# Recognition of a Helix-Turn-Helix Domain Protein by a Minibinder

The target is a helix-turn-helix domain protein from Planctomycetota.

Target sequence: MDSLTPLEMETLADLVAERVADRMANRRRLLTRQELTEVINVAVPTLDKRLRDDPAFPRIRFGRKVLFDPHAVIAHLAKQSAATEQCDYCETEPVVHRFKTERGIVKTCDECWRFAGQSSDTPDRR

Starting binder: SLEAEMARHFSPRQIRIFRRLARKVERKARARGLSEEEVERRVRRLFRRMLELMRDFERLMNQ

In silico complex, binder last:
């Protein structure tokens, strides 16, 4: 095993220092898998499942590593959230229930369904 | 006020559900950087939609 010359050691140290500085200054630009889980607040196994199930999930191969642009990931997740059917009433929660009305089939999340079911429990008994 | 309108139209259980939904609407709007006036408009829109849900559900139960 050949040892590095003093020049090679200095060059390697400069490259490592540059990469560390880039990583600290650009932490919001490209992330490792673990760093991404912290940004999007999910467990690592949850992210790994998503990566297996979603070939379109934004990722950047860098040698044997996979890195992530957090802006691309957030835009991708927002696009998927917009494509998920959302409750007709609250417009913020996913559809769980469907029922037929005079206006057609309406779609509700679980909270709105429970809200509607509470009308029969009015507190106006006397 | 909105609190008075809720008391006129919603049961105590419905008020709890509405408040949970309203907090989610507020968090989403604030995360987008919307003004407090726009946050209030979105919560009042949610209130109107919950009234529409009550009317839709009531009609369903009367069929």
């Amino acid at each position: 095993m050949d040892s590095l010359t003093p020049l090679e050691m200095e060059t390697l140290a400069d490259l490592v220092a540059e990469r560390v500085a880039d990583r600290m200054a650009n932490r919001r630009r490209l992330l490792t898998r673990q760093e991404l889980t912290e940004v999007i607040n999910v467990a690592v196994p949850t992210l790994d499942k998503r990566l297996r199930d979603d070939p379109a999930f934004p990722r950047i191969r860098f040698g044997r590593k996979v890195l992530f642009d957090p802006h691309a990931v957030i835009a991708h997740l927002a696009k998927q959230s917009a494509a998920t059917e959302q409750c007709d009433y609250c417009e913020t929660e996913p559809v769980v229930h469907r029922f037929k009305t005079e206006r057609g089939i309406v779609k509700t999340c679980d909270e709105c369904w429970r809200f509607a079911g509470q009308s029969s429990d009015t507190p106006d008994r006397r | 006020s909105l609190e008075a309108e809720m008391a006129r139209h919603f049961s105590p259980r419905q008020i709890r559900i509405f408040r949970r939904l309203a907090r989610k609407v507020e968090r989403k709007a604030r995360a987008r950087g919307l003004s407090e006036e726009e946050v209030e408009r979105r919560v009042r829109r949610l209130f109107r939609r919950m009234l529409e849900l009550m009317r839709d559900f009531e009609r369903l139960m009367n069929q």

Every structure and binding effect described here is a computer prediction, not a measurement.

## Around target Phe115

Trial 1 makes four substitutions in the starting binder, which serves as the first template, or best design so far: Phe10→Tyr, Ile17→Asp, Met50→Phe and Met54→Arg. All four original residues touch target Phe115. Ile17 also meets target Glu111 and Arg114, and Met50 meets target Tyr89 and Cys112. By the model, the variant is far less likely to bind, and no reliable pose emerges. Placing two charges around an aromatic ring may be responsible, though the substitutions cannot be separated.

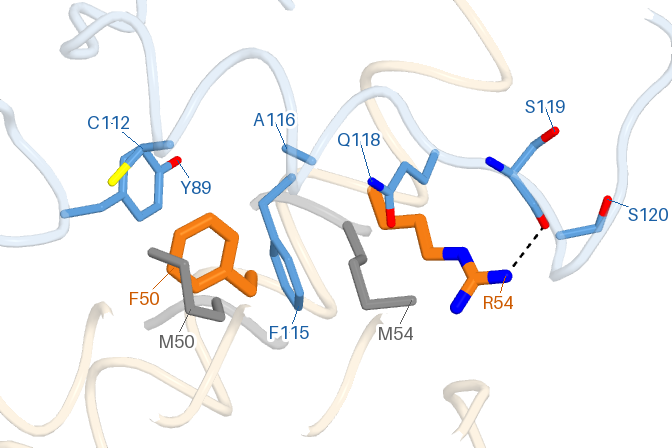
Met50→Phe and Met54→Arg, with old side chains in gray, new ones in orange and target residues, including Tyr89, Cys112 and Phe115, in blue. Throughout, dashed lines are the polar contacts of just the one model drawn; the description keeps to bonds found in a majority of the models.

Trial 2 pairs Pro12→Ile, at a position without steady target contact, with Ile17→Glu. Predicted binding becomes far less likely, and the binder's placement is uncertain. An acid at position 17 would plausibly repel target Glu111 while giving up nonpolar contact with Phe115.

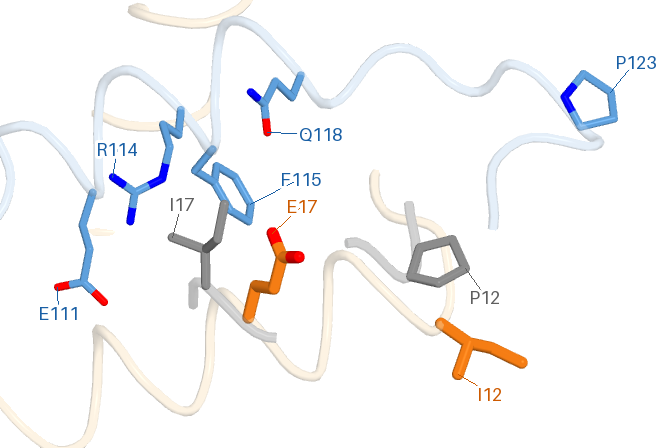
Ile17→Glu and Pro12→Ile, shown with target Glu111, Arg114 and Phe115.

## Target Tyr89 and the charged flanks

Trial 3 combines Lys24→Arg and Asp56→Ala. Lys24 forms a salt bridge with target Glu93, while Asp56 hydrogen-bonds to target Tyr89 and pairs with Arg103. The model finds this design less likely to bind. Arg24 bridges target Glu93 and Glu111, but Ala56 makes no steady contact, and binder Glu52 also loses its bridge to target Arg103. The lost polar network is the likelier cause.

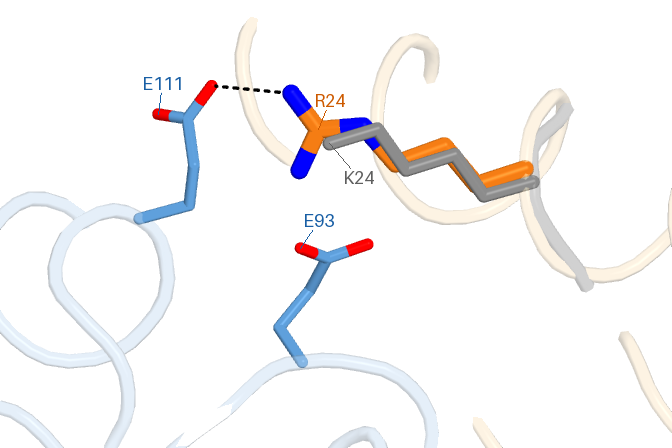
Lys24→Arg beside target Glu93 and Glu111.

Trial 4 introduces Leu53→Val and Asp56→Phe. Leu53 lies against target Tyr89, Cys112 and Ala116, a helical turn from Asp56. The result is computed to be far less likely to bind and has no dependable pose. Valine may fit this patch poorly, and phenylalanine can supply neither of the aspartate's polar bonds.

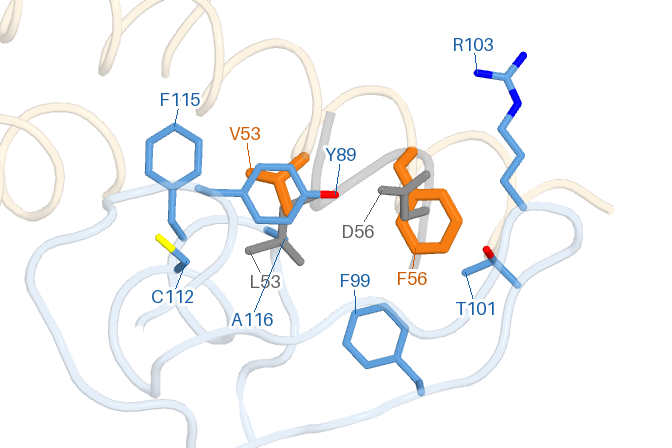
Leu53→Val and Asp56→Phe with target Tyr89, Arg103, Cys112 and Ala116.

Trial 5 makes Gln14→Lys, Ile17→Asp, Met50→Tyr and Leu53→Glu. Gln14 hydrogen-bonds to the backbone of target Phe115 and touches Gln118, while the other three cover the target's surface around Phe115, Cys112 and Tyr89. Binding is far less likely in the prediction, with no trustworthy contacts to inspect. Two acids replacing hydrophobic contact residues probably contribute, since burying a carboxylate strips away its water.

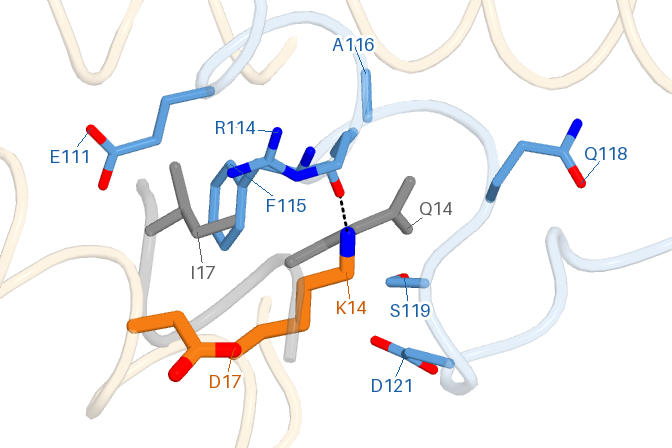
Gln14→Lys and Ile17→Asp near target Glu111, Phe115 and Gln118.

Trial 6 tests Ile17→Arg, beside target Phe115, and Lys24→Ser, opposite target Glu93. The modelled likelihood of binding is about unchanged, so the template stays. Arg17 keeps the isoleucine's contacts, pairs with target Glu111 and hydrogen-bonds to Gln118, although it approaches the positive Arg114. Ser24 hydrogen-bonds to target Glu93. Position 17 apparently tolerates a charge that complements Glu111 and comes on a long aliphatic stem.

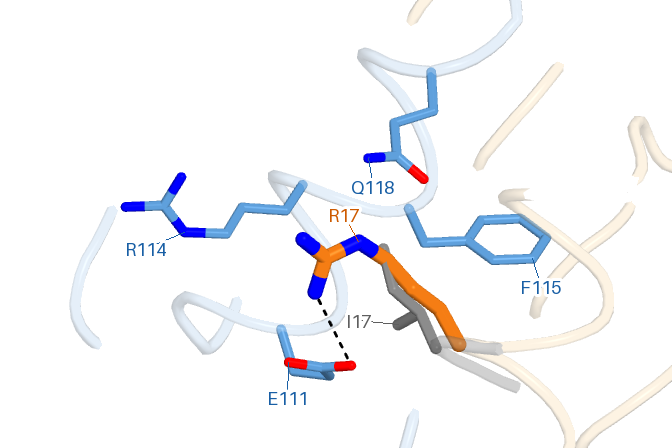
Ile17→Arg among target Glu111, Arg114, Phe115 and Gln118.

Trial 7 brings Glu52→Gln and Phe57→Tyr. Glu52 pairs with target Arg103, and Phe57 rests on target Trp113, Ala116 and Gly117. This design is more likely to bind, by the model, and becomes the template. Tyr57 keeps the ring's contacts, Gln52 still touches Arg103, and binder Asp56 gains contact with target Phe99 and Thr101. A closer fit there may explain the gain, but neither substitution can be credited alone.

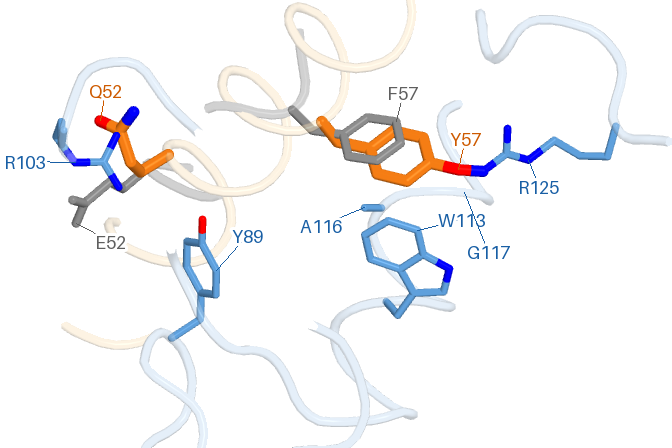
Phe57→Tyr and Glu52→Gln with target Arg103, Trp113, Ala116 and Gly117.

## The target helix and the loop around Glu91

Trial 8 applies Gln14→Leu, Arg20→His, Val25→Trp and Lys28→Arg. Gln14 bonds to the target backbone, Arg20 pairs with target Glu111, and Val25 and Lys28 touch target Thr92. The model makes binding far less likely. Leu14 retains packing without the hydrogen bond, His20 disengages, and Arg28 pairs with target Glu93. Trp25 reaches target Cys90, which binder Leu21 no longer touches. The bulky indole may disturb the seating of this helix, compounding the loss of Arg20's salt bridge.

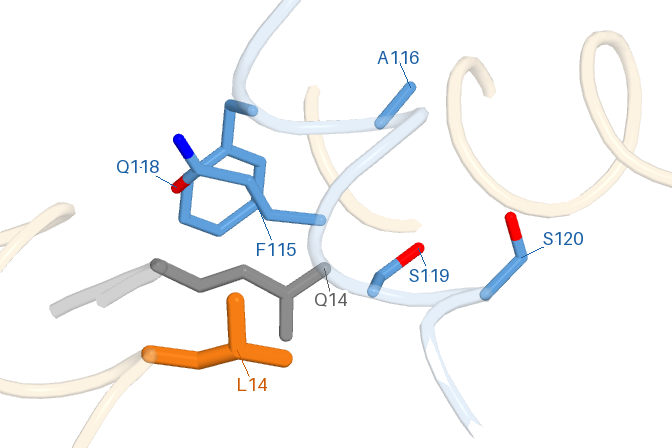
Gln14→Leu beside target Phe115, Gln118 and Ser119.

Trial 9 makes Val25→Ile and Met54→Tyr, replacing residues that touch target Thr92 and Phe115, respectively. This variant is predicted to be far less likely to bind. Ile25 keeps its partner, but Tyr54 meets target Ser119 in place of Phe115, and binder Met50 loses target Tyr89. A rigid ring probably cannot fit where the flexible methionine does, though a cost from Ile25 is not excluded.

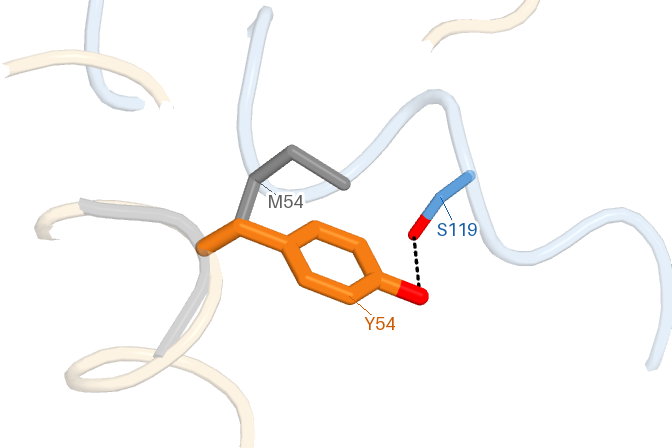
Met54→Tyr near target Ser119, with the old binder overlaid on the new pose.

Trial 10 combines Gln14→Phe, Phe18→Ala, Arg49→His and Arg59→Lys. Gln14 bonds to target Phe115, which Phe18 only grazes. Arg49 lies on target Tyr89 and pairs with Glu91, while Arg59 pairs with target Glu102. The computed chance of binding falls sharply. No reliable pose remains, so contacts cannot identify the cause.

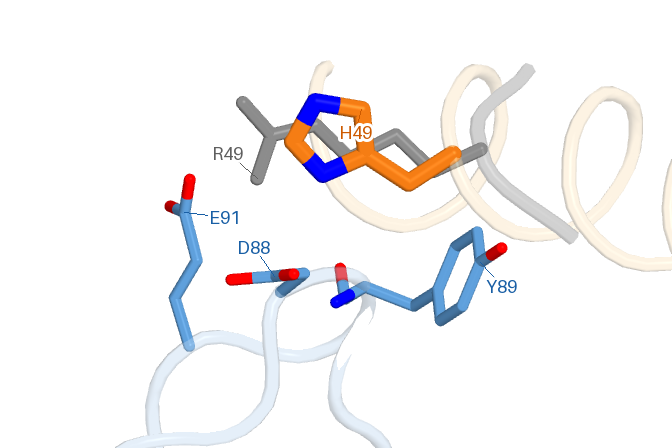
Arg49→His with target Asp88, Tyr89 and Glu91.

Trial 11 introduces Gln14→Ser, Leu21→Lys, Arg45→Asp and Met61→Gln. Gln14 holds the backbone bond, Leu21 touches target Cys90 and Glu111, Arg45 pairs with target Glu91, and Met61 has no steady partner. The design is less likely to bind, according to the model. Ser14 hydrogen-bonds to target Ser119 instead and Lys21 gains a salt bridge with Glu111, while Asp45 and Gln61 make no lasting contact. The new bonds may not repay the charge reversal opposite Glu91 or the cost of partly burying a lysine.

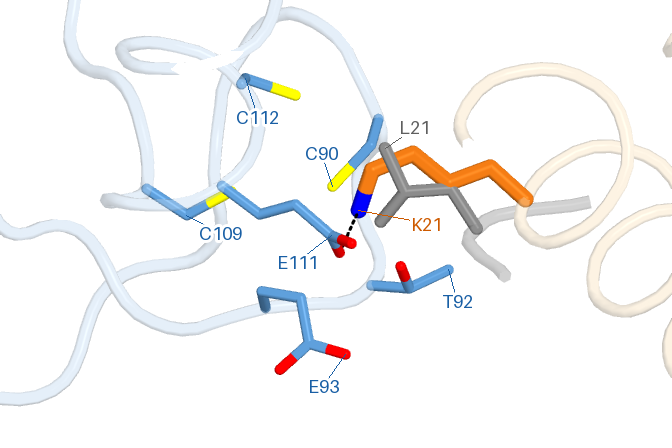
Leu21→Lys among target Cys90, Glu111 and Cys112.

## Target Phe99 and Arg103, and the helix alongside

Trial 12 pairs Ile17→Leu with Leu60→Gln. In this template Ile17 touches target Arg114 and Phe115, and Leu60 touches target Phe99. Modelled binding becomes less likely. Leu17 keeps only Phe115, while Gln60 remains against Phe99. Altered branching at 17 may loosen the fit, and an amide is probably a poorer partner than leucine for the aromatic ring.

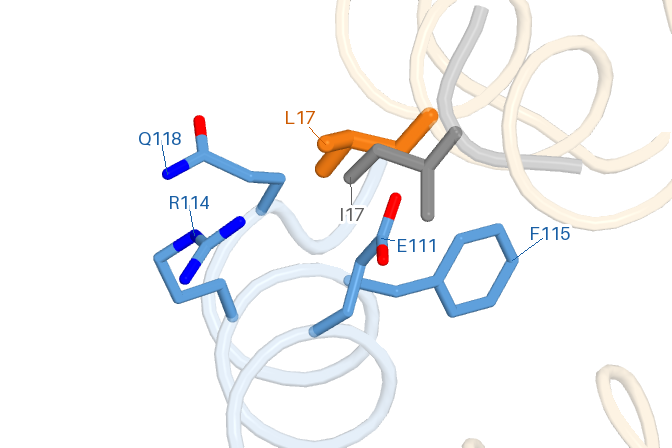
Ile17→Leu beside target Arg114 and Phe115.

Trial 13 makes Ala31→Arg, Leu46→Asn, Asp56→Glu and Arg59→Ala. Ala31 has no steady contact, Leu46 touches target Cys90, Asp56 links target Tyr89 and Arg103, and Arg59 pairs with target Glu102. By the model, the variant is about as likely to bind as the template, which is retained. Glu56 preserves both polar links and Asn46 hydrogen-bonds to the Tyr89 backbone, while Arg31 and Ala59 stay unengaged. The bridge to Glu102 appears dispensable, unless gains elsewhere mask its loss.

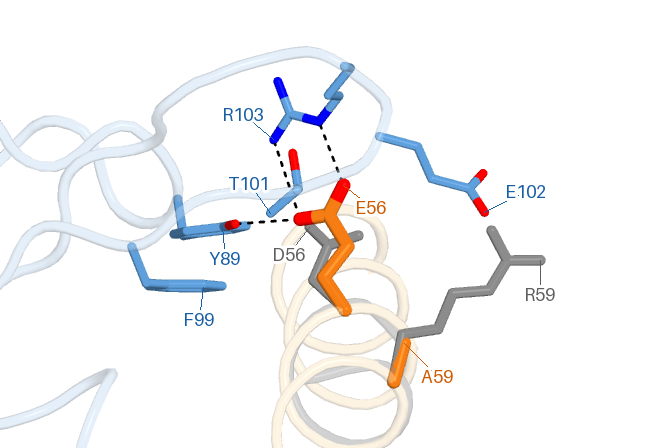
Asp56→Glu and Arg59→Ala with target Tyr89, Glu102 and Arg103.

Trial 14 applies Phe10→Gln, Gln14→Phe, Val25→Gln and Asp56→Ile. The first two original residues contact target Phe115, Val25 meets target Thr92, and Asp56 bonds to target Tyr89 and Arg103. The prediction is that binding is far less likely. The pose shifts: Gln10 leaves Phe115, Phe14 lacks the backbone bond, and Ile56 touches only target Val106, although Gln25 hydrogen-bonds to Thr92. Weakening two separate anchors together plausibly lets the binder slip.

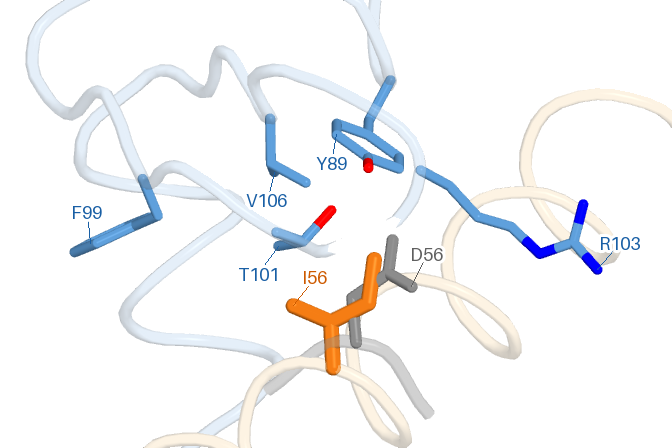
Asp56→Ile with target Tyr89, Arg103 and Val106.

Trial 15 combines Glu5→Met, Arg13→Gly, Arg49→Asn and Asp56→Glu. Glu5 has no steady partner, Arg13 touches target Gln118, Arg49 meets target Tyr89 and Glu91, and Asp56 links Tyr89 and Arg103. The model finds the design more likely to bind, and all four substitutions enter the template. Asn49 gives up the Glu91 salt bridge but hydrogen-bonds to the Tyr89 backbone, Glu56 keeps both polar links, and binder Leu53 gains target Phe99. Met5 and Gly13 make little or no contact. A better grip around Tyr89 is a plausible reason, but Glu56 brought no net gain in trial 13, and no substitution is isolated.

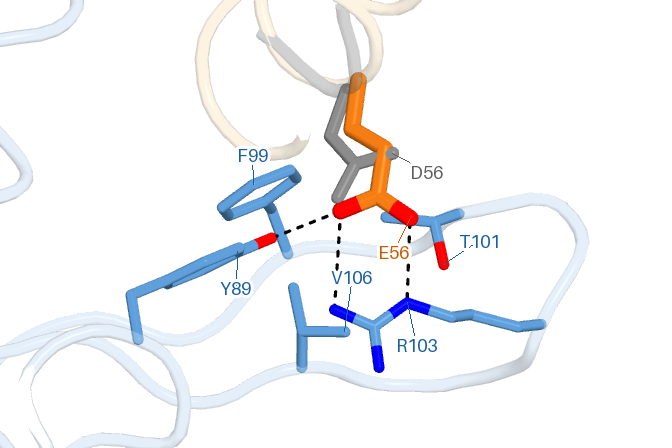
Asp56→Glu among target Tyr89, Phe99, Thr101 and Arg103.

Trial 16 tests Leu53→Phe and Leu60→Ala. Both leucines touch target Phe99, and Leu53 also meets target Tyr89, Cys112 and Ala116. The variant is computed to be less likely to bind. Phe53 adds target Thr108 and Trp113 and Ala60 still reaches Phe99, but binder Met50 loses Tyr89 and binder Glu56 loses Thr101. The larger ring may crowd its neighbours, while alanine offers less nonpolar surface.

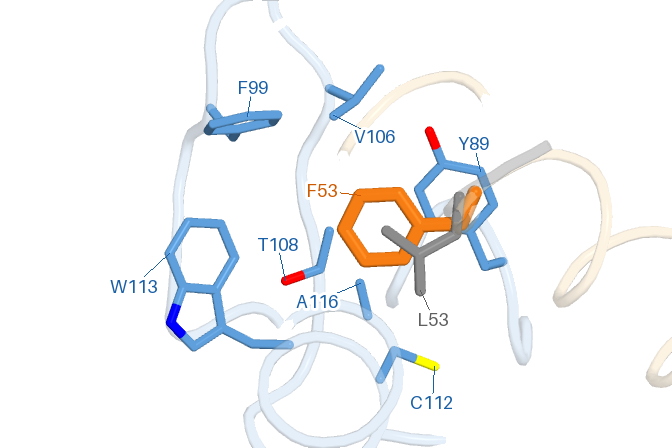
Leu53→Phe among target Tyr89, Phe99, Thr108, Cys112 and Trp113.

## The polar rim

Trial 17 makes Leu21→Ile, Lys24→Arg, Leu46→Asn and Arg59→Glu. The leucines touch target Cys90, while Lys24 and Arg59 pair with target Glu93 and Glu102, respectively. The predicted likelihood of binding hardly moves, and the template stands. Ile21 meets target Glu111 and Cys112, Arg24 adds a bridge to Glu111, Asn46 bonds to the target backbone at Tyr89, and Glu59 faces the like charge of Glu102. Gains and losses may cancel, or these positions may simply be permissive.

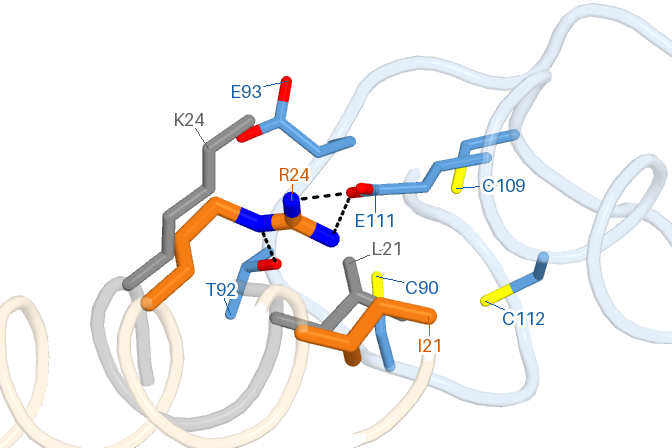
Lys24→Arg and Leu21→Ile with target Cys90, Glu93, Glu111 and Cys112.

Trial 18 pairs Gln14→Met with Arg59→Gln, replacing the partners of the target's Phe115 backbone and Glu102. Binding is about equally likely in the model, and neither substitution is kept. Met14 lies against target Phe115, Gln118 and Ser119, and its backbone hydrogen-bonds to Gln118, while Gln59 only brushes Glu102. The glutamine's hydrogen bond at position 14 thus seems replaceable when a flexible, unbranched side chain fills the space.

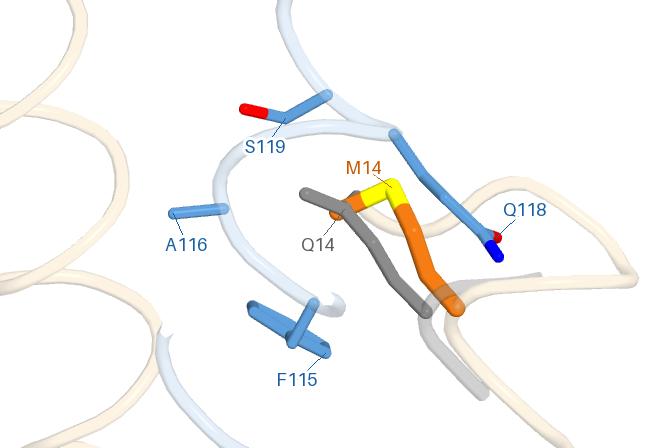
Gln14→Met beside target Phe115, Gln118 and Ser119.

## The whole interface

The best design is the template from trial 15, carrying Glu5→Met, Arg13→Gly, Arg49→Asn, Glu52→Gln, Asp56→Glu and Phe57→Tyr. By the model, it is far more likely to bind than the starting binder, and its interface is predicted with confidence.

Final binder: SLEAMMARHFSPGQIRIFRRLARKVERKARARGLSEEEVERRVRRLFRNMLQLMREYERLMNQ

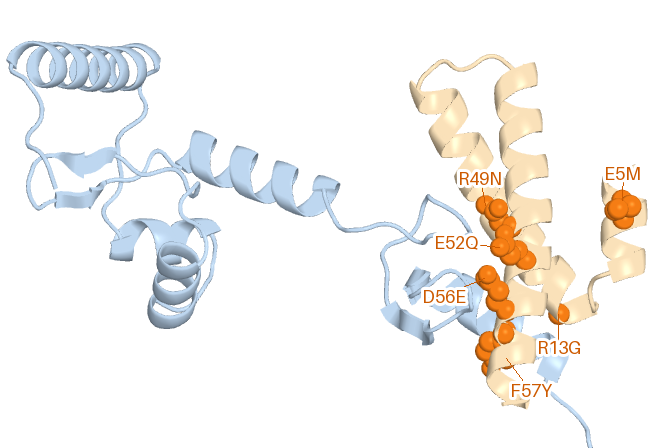
The final complex, with the target pale blue, the binder pale orange and side chains that differ from the start as orange spheres.

The predictions favor a binder with a closely fitted nonpolar centre. Phe10, Ile17, Met50 and Met54 surround target Phe115, leucines at 53 and 60 meet target Phe99, and an aromatic ring at 57 covers target Trp113. They also favor an acid at binder position 56 to link target Tyr89 and Arg103, and accommodate amides at 49 and 52. Basic side chains at binder positions 20, 24 and 45 complement target Glu111, Glu93 and Glu91. Binder position 14 suits glutamine or methionine, while 24, 46 and 59 appear forgiving.

Because substitutions always came in groups, the warnings are inferences. The predictions disfavor an acid at binder position 17, a nonpolar residue at 56, a smaller, larger or charged residue at 53, and a small or polar one at 60. They also argue against replacing Val25, or exchanging either central methionine for a ring or, at 54, a charge.